The target is a pyruvate kinase C-terminal domain-containing protein from Bacteria candidate phyla.

Target sequence: MKHEVYYWARPGKQNTDKTMEVALKRGKQLKIKHFVVASCSGYTTKRLLKKGEGISIISVSHQVGFRTSGQSEMSKKTEEYLTKKGVTVYTGTHFFGGLGRAIRFRFGGLEVEELAANTLRILGQGVKVAVEIAIMALDAGLIPYDKEVISIGGTGQGADTAIVCLPKHGKEFFSFDVREIICKPRLRK

Starting antibody Fv, numbered sequentially along each chain: VH: QVQLVQSGSEVKKPGASVKVSCKASGYNSDYYEYSWVRQAPGQGLEWMGWIESNEGEVKYGNNLQGRVTVTTDTSTATAYMEVRSLTSDDTAVYYCARTQFEKGNMVLDVWGQGTLVTVSS VL: DVVMTQSPLSLPVTLGQPASISCRSSQSLDDILGNTSLNWFQQRPGQSPRRLIYKVSNRASGVPDRFSGSGSGTTFTLKISRVEAEDVGIYYCMQGDDYLATFGQGTKVEIK

Predicted structure:
């Protein structure tokens, strides 16, 4: 099997629209209808929504309190807009950043979920995010089990990475199957 | 049927600023997007920038070097465009236009009547 | 920065005869999904611009079928099959993708 992989010169938000185009093109080729996208403010999800048609979109935001205790980074206005357009907006504890982060902050050391996250970051922040949100969406029952999905992550705001994956629940992490890298930054920074 | 009504003509001196309004009627949504376009006398159309009403995201053309600010007021369905540090080269008719995206393609489907801004000493 | 170049800049025409306006972009306007964001606008004397053609070849509502658009990649054409007196004005092409837009210089159509 031969297909194109897209490499952006640098990570970040400027890659968002082309990331959506190549992800949507691959989804059509593979007949994948389920898309999971990381979007803290809704910026990235809106860009996917404007280009896609006939797809199921799961928008995974940062957990409440990620930047400011008790506050969501996505406004209620934005969440309502996305929901009216048929997007499922999900907010929950980050798969790699929950209790392990609390233990590190209190006691120091290296936690196993942080090691797993940093191992994935060898492939770039966007790959780590794309794996993380797919697990979160599956554990929330928002995507089907045992079916391929396209998961879209990025570095900071926006998108620069898209993967084809067969997601597994968090307790089955090492069975998670990254089947294709559709695009990612060539450089990590 | 969406209609865009702009504020009236203005005469300004060099160094001043101007703020043009664009009020929408006939919208059936609390989400809208606008583009601003200007046309100097005898010249072609020049795209200035874009704004969306949800989070206030903006994009600007390169030709105005940070002198332009666009905003919206969702409570009145009104978009605003301000040009600062005016020179005689900013004398133009300023248009607002409704922006929509069709499969990622920008569309300017409804235009305001235009607002003449004259900059003279 | 995408540069849009129109040709000709002035187009005197005879009533009832065809007219053709060319627009060339400095880079391909085709996106990876196969969509092309190229629009044509008409500005009659003393009036605001109005949308004529969108997505290369789709006529906007109320636009007569004597107007047609074609092209792909970097080269696009607006045709008027039989010019009428009401077609006097300036015609602009515009590329518009990903929240940024650029107009061509305009083509002034006038009756000989």

All structures and binding changes described here were predicted by computation, and none was observed experimentally.

The first mutant was heavy-chain N54E/E57F, both in CDR-H2. Asn54 had packed against and hydrogen-bonded to target Thr78, while Glu57 had rested on target Tyr43 and formed a salt bridge with Arg47. The pair was predicted to be strongly deleterious relative to the starting design. No reliable binding geometry emerged. Phenylalanine cannot keep the salt bridge, and the longer, charged glutamate may have fitted poorly beside Thr78.

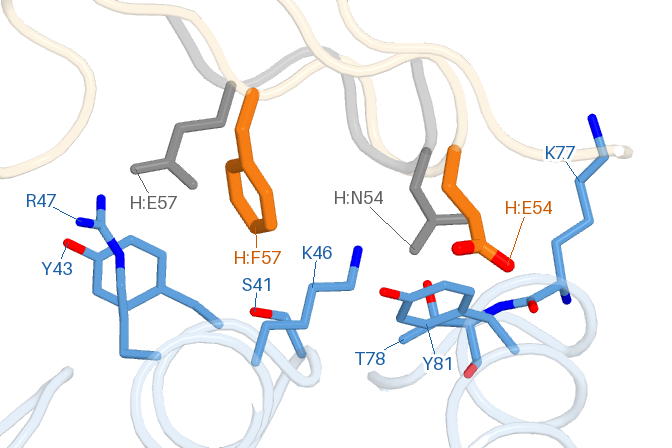
Heavy-chain N54E/E57F near target Tyr43, Arg47 and Thr78, with old side chains in gray, new ones in orange and target residues in blue. The close-ups each come from a single predicted structure, whose polar contacts are dashed; the text counts only contacts that most of the models share.

Heavy-chain E33D/N54A shortened the CDR-H1 glutamate that paired with target Lys50 and removed the amide that bonded to Thr78. This was expected to hurt binding badly, and the model could not place the antibody with confidence. Alanine's inability to replace the side-chain hydrogen bond may have mattered, but the two effects could not be separated.

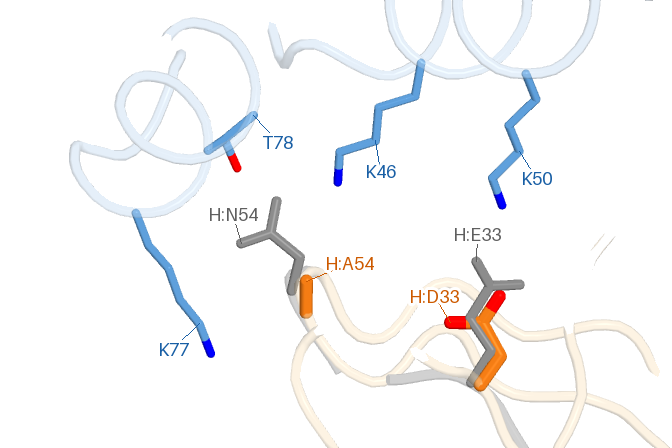
Heavy-chain E33D/N54A laid onto the earlier design's pose, with target Lys50 and Thr78.

The next mutant combined heavy-chain E52D with light-chain D31K. Glu52 had formed a salt bridge with target Lys46, and Asp31, in CDR-L1, had lain against the similarly charged target Glu21. The prediction was strongly deleterious, with no dependable pose. Lysine should complement Glu21 in principle, so either it fitted poorly or the shorter reach of Asp52 outweighed any gain.

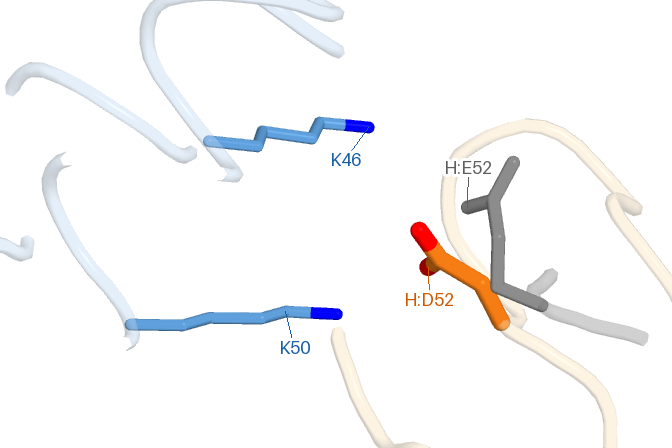
Heavy-chain E52D with target Lys46 and Lys50.

Light-chain L33F/D98W/Y99R changed CDR-L1 and CDR-L3 together. Leu33 had nestled against target Glu21, Leu24 and Lys25, and Asp98 had sat near target Asp17. Tyr99 had leaned on target Arg47 and Lys50, hydrogen-bonding to the latter. Predicted binding suffered greatly, and the complex was left unresolved. Arginine beside two basic residues could have been repelled, and the two new aromatic side chains may have been too bulky.

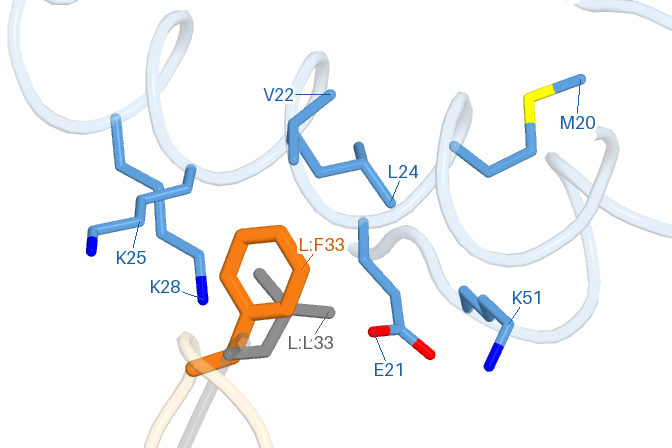
Light-chain L33F laid onto the earlier design's pose, with target Glu21, Leu24 and Lys25.

In heavy-chain S29F/N54P, the CDR-H1 serine had made no lasting target contact, while Asn54 was again the partner of target Thr78. This mutant was predicted to be strongly beneficial and became the best design so far. Pro54 packed against target Lys77 and Tyr81, and its backbone hydrogen-bonded to Lys46. Heavy-chain Glu52 traded Lys46 for salt bridges to Arg47 and Lys50, Tyr31 gained contact with target Lys84, and Ser53 lost its backbone bond to Lys77. Proline may have stiffened the loop in a suitable shape, although Phe29, still not contacting the target, could have helped indirectly.

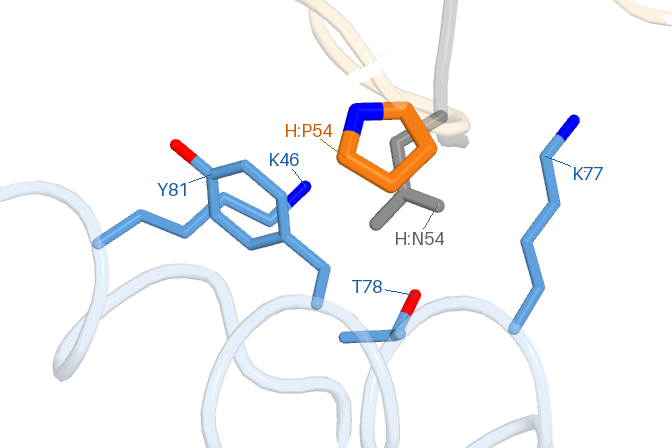
Heavy-chain N54P with target Lys46, Lys77, Thr78 and Tyr81.

On this background, heavy-chain S53Y/E55T altered both neighbors of the proline. Ser53 had only grazed target Tyr81, whereas Glu55 had hydrogen-bonded to target Ser75 and Thr78 and lain against Lys77. The substitutions were expected to hurt considerably. Tyr53 just brushed Lys77, Thr55 made no stable contact, and the bridge from heavy-chain Glu52 to Arg47 disappeared, as did the Pro54 bond to Lys46. Threonine was probably too short to reach the hydroxyl groups that glutamate had engaged.

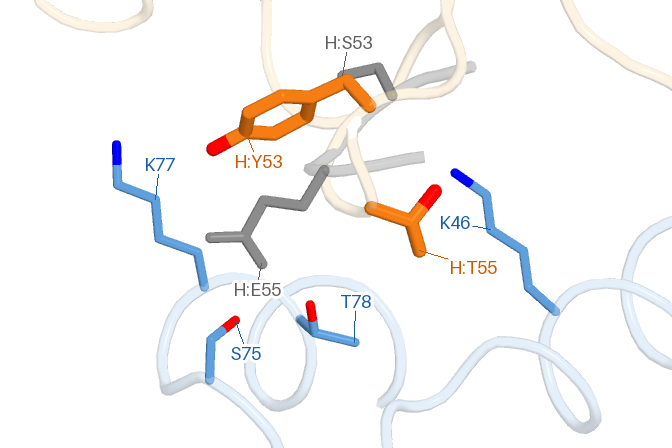
Heavy-chain S53Y/E55T with target Ser75, Lys77 and Thr78.

Heavy-chain Y31L/E57W/K103L touched all three heavy-chain loops. Tyr31 had packed on target Tyr81 and Lys84, Glu57 had contacted Tyr43 and bridged to Lys13 and Arg47, and Lys103 had paired with target Glu53. The combination was predicted to be highly deleterious. Leu31 kept only Tyr81, Trp57 lay against Tyr43 and Lys46, and Leu103 still touched Glu53 but without a charge. The hydrophobic replacements apparently did not repay the lost salt bridges and the reduced packing at position 31.

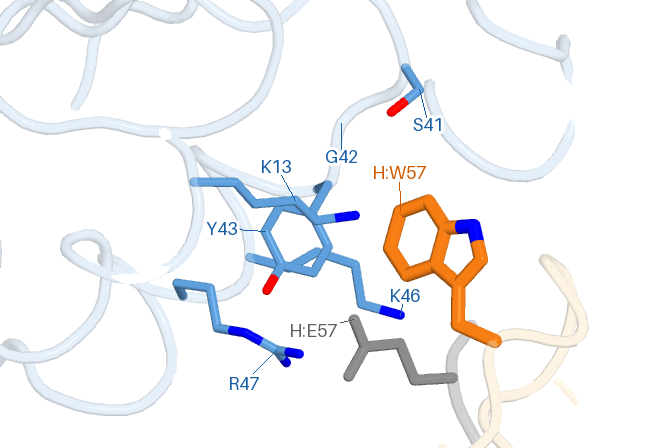
Heavy-chain E57W with target Lys13, Tyr43, Lys46 and Arg47.

Heavy-chain N105D/V107L was then combined with light-chain L100K. None of these CDR-H3 and CDR-L3 residues had been in steady contact with the target. The mutant was predicted to be beneficial and was kept as the best design so far. The new side chains also stayed off the target, but light-chain Tyr99 gained packing and a hydrogen bond with target Asp17. An indirect change in loop shape is plausible, though the contacts did not reveal which substitution mattered.

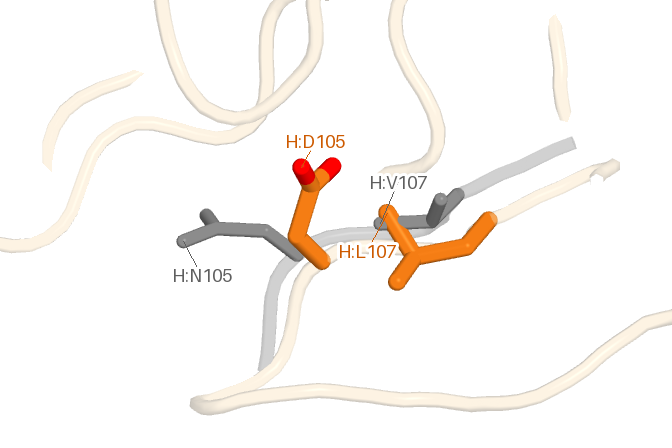
Heavy-chain N105D/V107L, with no target residue close enough to be drawn.

Heavy-chain E33D/E57M/Q100E followed. Glu33 and Glu57 had formed salt bridges with target Lys50 and Arg47, respectively, and Gln100 had no regular partner. The set was expected to help and was carried forward as the best design so far. Asp33 retained Lys50, Met57 packed against Tyr43 and Arg47, and Glu100 remained out of contact. Elsewhere in the heavy chain, Asp30 gained a salt bridge to target Lys77, Tyr31 gained a backbone bond to Lys85, and Glu55 took over from Pro54 in bonding to Lys46. Flexible methionine may suit the tyrosine ring and arginine stem better than a rigid aromatic does, but its contribution was not isolated. Asp33 was evidently tolerable in this setting.

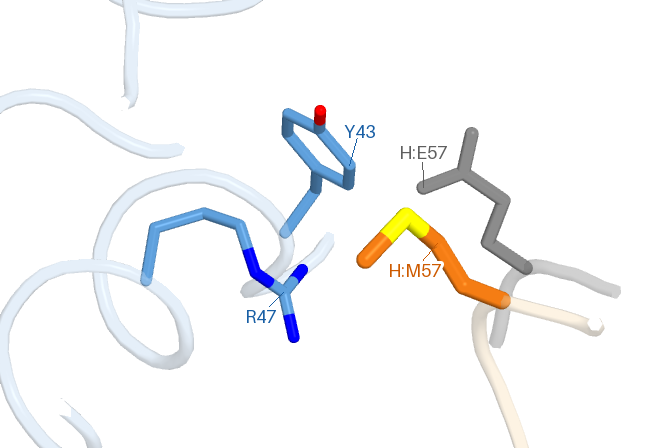
Heavy-chain E57M with target Tyr43 and Arg47.

Heavy-chain D33E/E100L/E102I restored the longer partner for target Lys50 and removed two CDR-H3 acids. Glu100 had been out of contact, and Glu102 had sat close to the like-charged target Glu53. A large deleterious effect was predicted. Glu33 kept the salt bridge, Leu100 found no partner, and Ile102 only skimmed Lys50. The backbone bond to Lys50 moved from heavy-chain Gly104 to Lys103, and Tyr31 lost its bond to Lys85. The loop may have shifted, and shedding negative charge may have been costly against this lysine-rich surface.

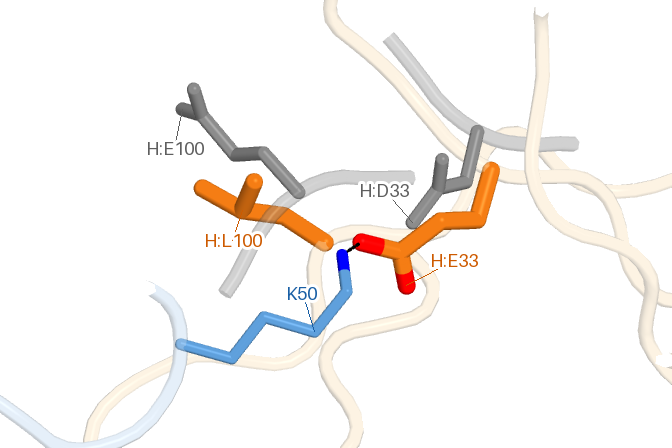
Heavy-chain D33E/E100L with target Lys50.

Heavy-chain P54H was paired with light-chain I32V. Pro54 had packed against target Lys77 and Tyr81, and Ile32 against target Glu21, Val22 and Lys25. These substitutions were expected to hurt severely, and no trustworthy arrangement of the complex was found. Histidine would release the backbone restraint of proline, while valine would offer less surface to the target helix, and either could have contributed.

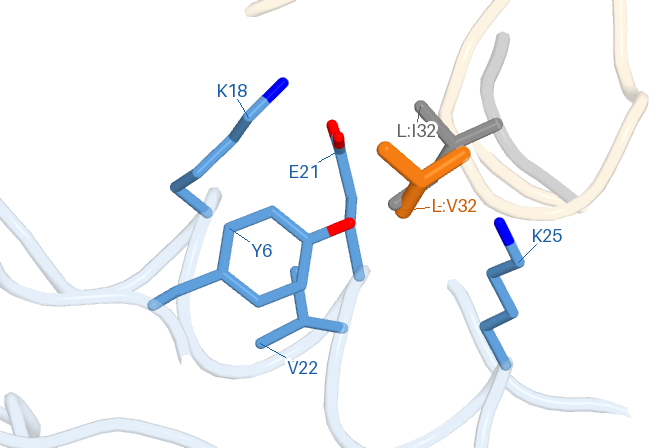
Light-chain I32V with target Glu21, Val22 and Lys25.

Another mutant joined heavy-chain K103S to light-chain I32L. Lys103 had lain along target Glu53 in a salt bridge, and Ile32 had covered the same patch around Val22. The result was strongly deleterious in the prediction, with the pose uncertain. Serine has neither the charge nor the length to pair with Glu53, and leucine's different branching may have disturbed the light-chain fit.

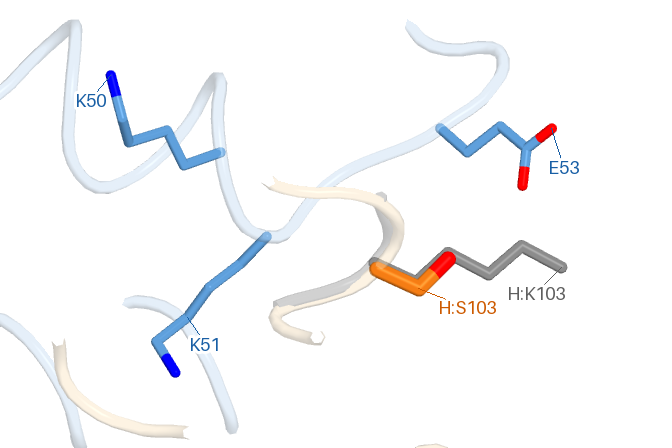
Heavy-chain K103S laid onto the earlier design's pose, with target Lys50, Lys51 and Glu53.

Heavy-chain E52D returned, this time with light-chain D98G. Glu52 had been bridging target Arg47 and Lys50, while Asp98 had faced the acidic target residues Asp17 and Glu21. The pair was predicted to be very deleterious and gave no credible binding mode. Any relief of repulsion was evidently insufficient. Aspartate may have been too short to hold the same bridges, or glycine may have loosened CDR-L3.

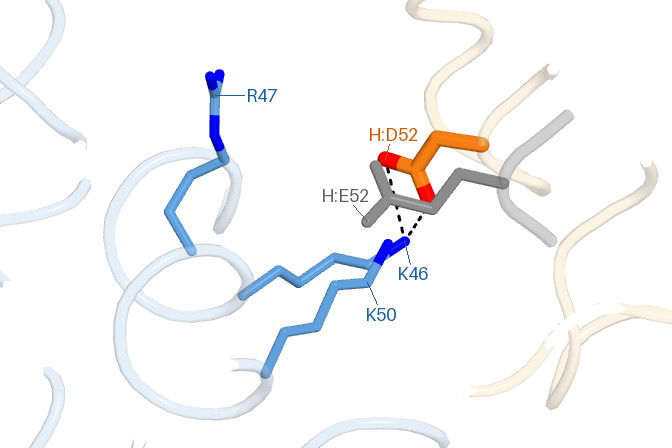
Heavy-chain E52D with target Lys46, Arg47 and Lys50.

Heavy-chain Y31D/M57E/K103Y replaced three contact residues. Tyr31 had packed on target Tyr81 and Lys84 with a backbone bond to Lys85, Met57 had rested on Tyr43 and Arg47, and Lys103 had paired with Glu53. The mutant was expected to hurt binding greatly. Asp31 and Glu57 formed salt bridges with Lys84 and Arg47, and Tyr103 lay against target Gly52 and Glu53. However, both Tyr31 and Pro54 contacts with Tyr81 were gone, along with the Tyr43 packing and the Glu53 bridge. New charge pairs on an exposed surface seemed a poor exchange for these.

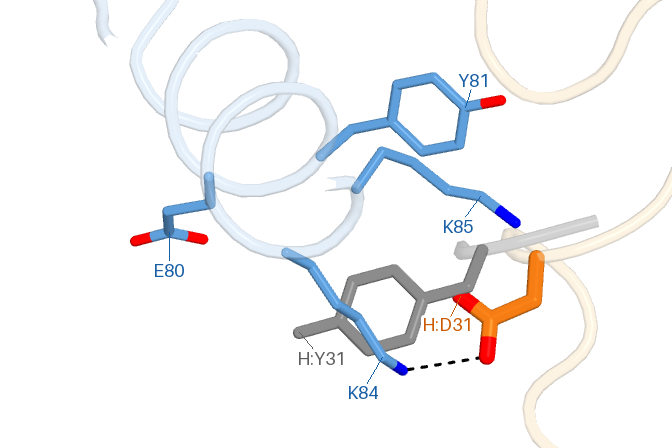
Heavy-chain Y31D with target Tyr81, Lys84 and Lys85.

Heavy-chain E52D/M57E changed the glutamate bridging target Arg47 and Lys50 and the methionine lying on Tyr43 and Arg47. This was predicted to be markedly deleterious. Asp52 paired with Lys46 and Lys50 instead, and Glu57 bridged to Arg47 without packing on Tyr43. Heavy-chain Glu55 also lost its bonds to Lys46 and Thr78. Since all three mutants carrying E52D fared badly, side-chain length probably mattered here, although the substitution was never tested alone.

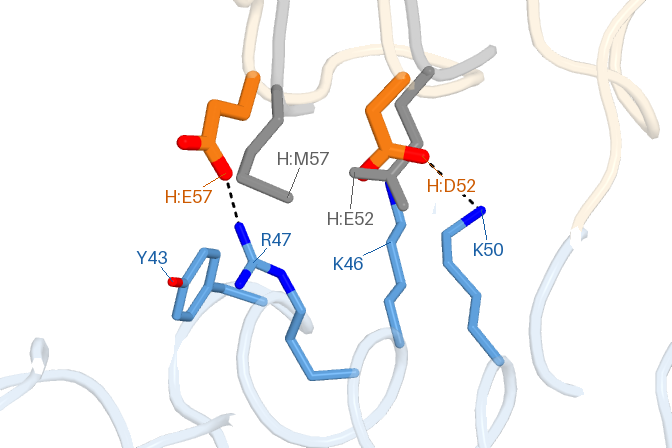
Heavy-chain E52D/M57E with target Tyr43, Lys46, Arg47 and Lys50.

Heavy-chain E55R/F101T was combined with light-chain L33R. Glu55 had hydrogen-bonded to target Ser75 and Thr78, and through its backbone to Lys46. Phe101 had packed on target Lys50, and Leu33 on Leu24 and Lys25. The trio was expected to hurt substantially, and the antibody's placement was unreliable. Both arginines would approach target lysines, inviting repulsion, while threonine would cover less of Lys50.

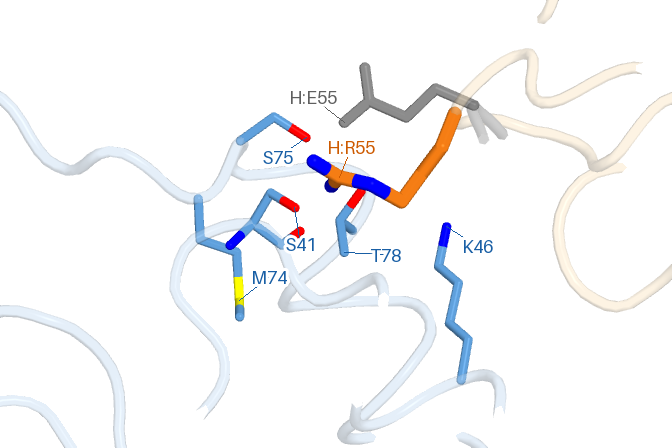
Heavy-chain E55R laid onto the earlier design's pose, with target Lys46, Ser75 and Thr78.

The best design overall was the ninth mutant, carrying heavy-chain S29F/E33D/N54P/E57M/Q100E/N105D/V107L and light-chain L100K. It was predicted to bind far better than the starting design, with a confidently modelled interface.

Final sequence: VH: QVQLVQSGSEVKKPGASVKVSCKASGYNFDYYDYSWVRQAPGQGLEWMGWIESPEGMVKYGNNLQGRVTVTTDTSTATAYMEVRSLTSDDTAVYYCARTEFEKGDMLLDVWGQGTLVTVSS VL: DVVMTQSPLSLPVTLGQPASISCRSSQSLDDILGNTSLNWFQQRPGQSPRRLIYKVSNRASGVPDRFSGSGSGTTFTLKISRVEAEDVGIYYCMQGDDYKATFGQGTKVEIK

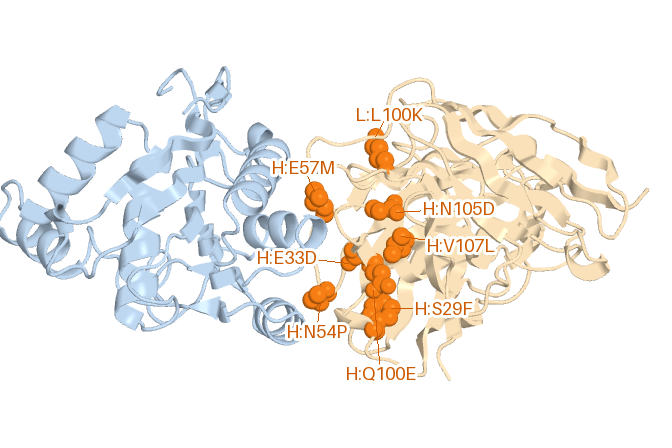
The whole final complex, with the target in pale blue, the antibody in pale orange and side chains that differ from the start as orange spheres.

Because substitutions were always tested in groups, the preferences of single positions remained inferences. The predictions favored acidic heavy-chain residues facing the target's basic helices: Asp30 at Lys77, Asp33 at Lys50, and the longer Glu52 at Arg47 and Lys50. They also favored Glu55 for bonding to target Ser75 and Thr78, and a positive Lys103 opposite Glu53. Packing came from heavy-chain Tyr31 and Pro54 around target Tyr81, flexible Met57 on Tyr43 and Arg47, and Phe101 on Lys50, which also bonded to the Gly104 backbone. In the light chain, the favored residues were aliphatic Ile32 and Leu33 along the target helix from Glu21 to Lys25, and Tyr99 at Arg47. The predictions argued against shortening heavy-chain Glu52 or Glu55, removing the charge of Lys103, placing aromatics at position 57, bringing arginine near the basic patches, and giving up packing on the target's tyrosines for extra salt bridges.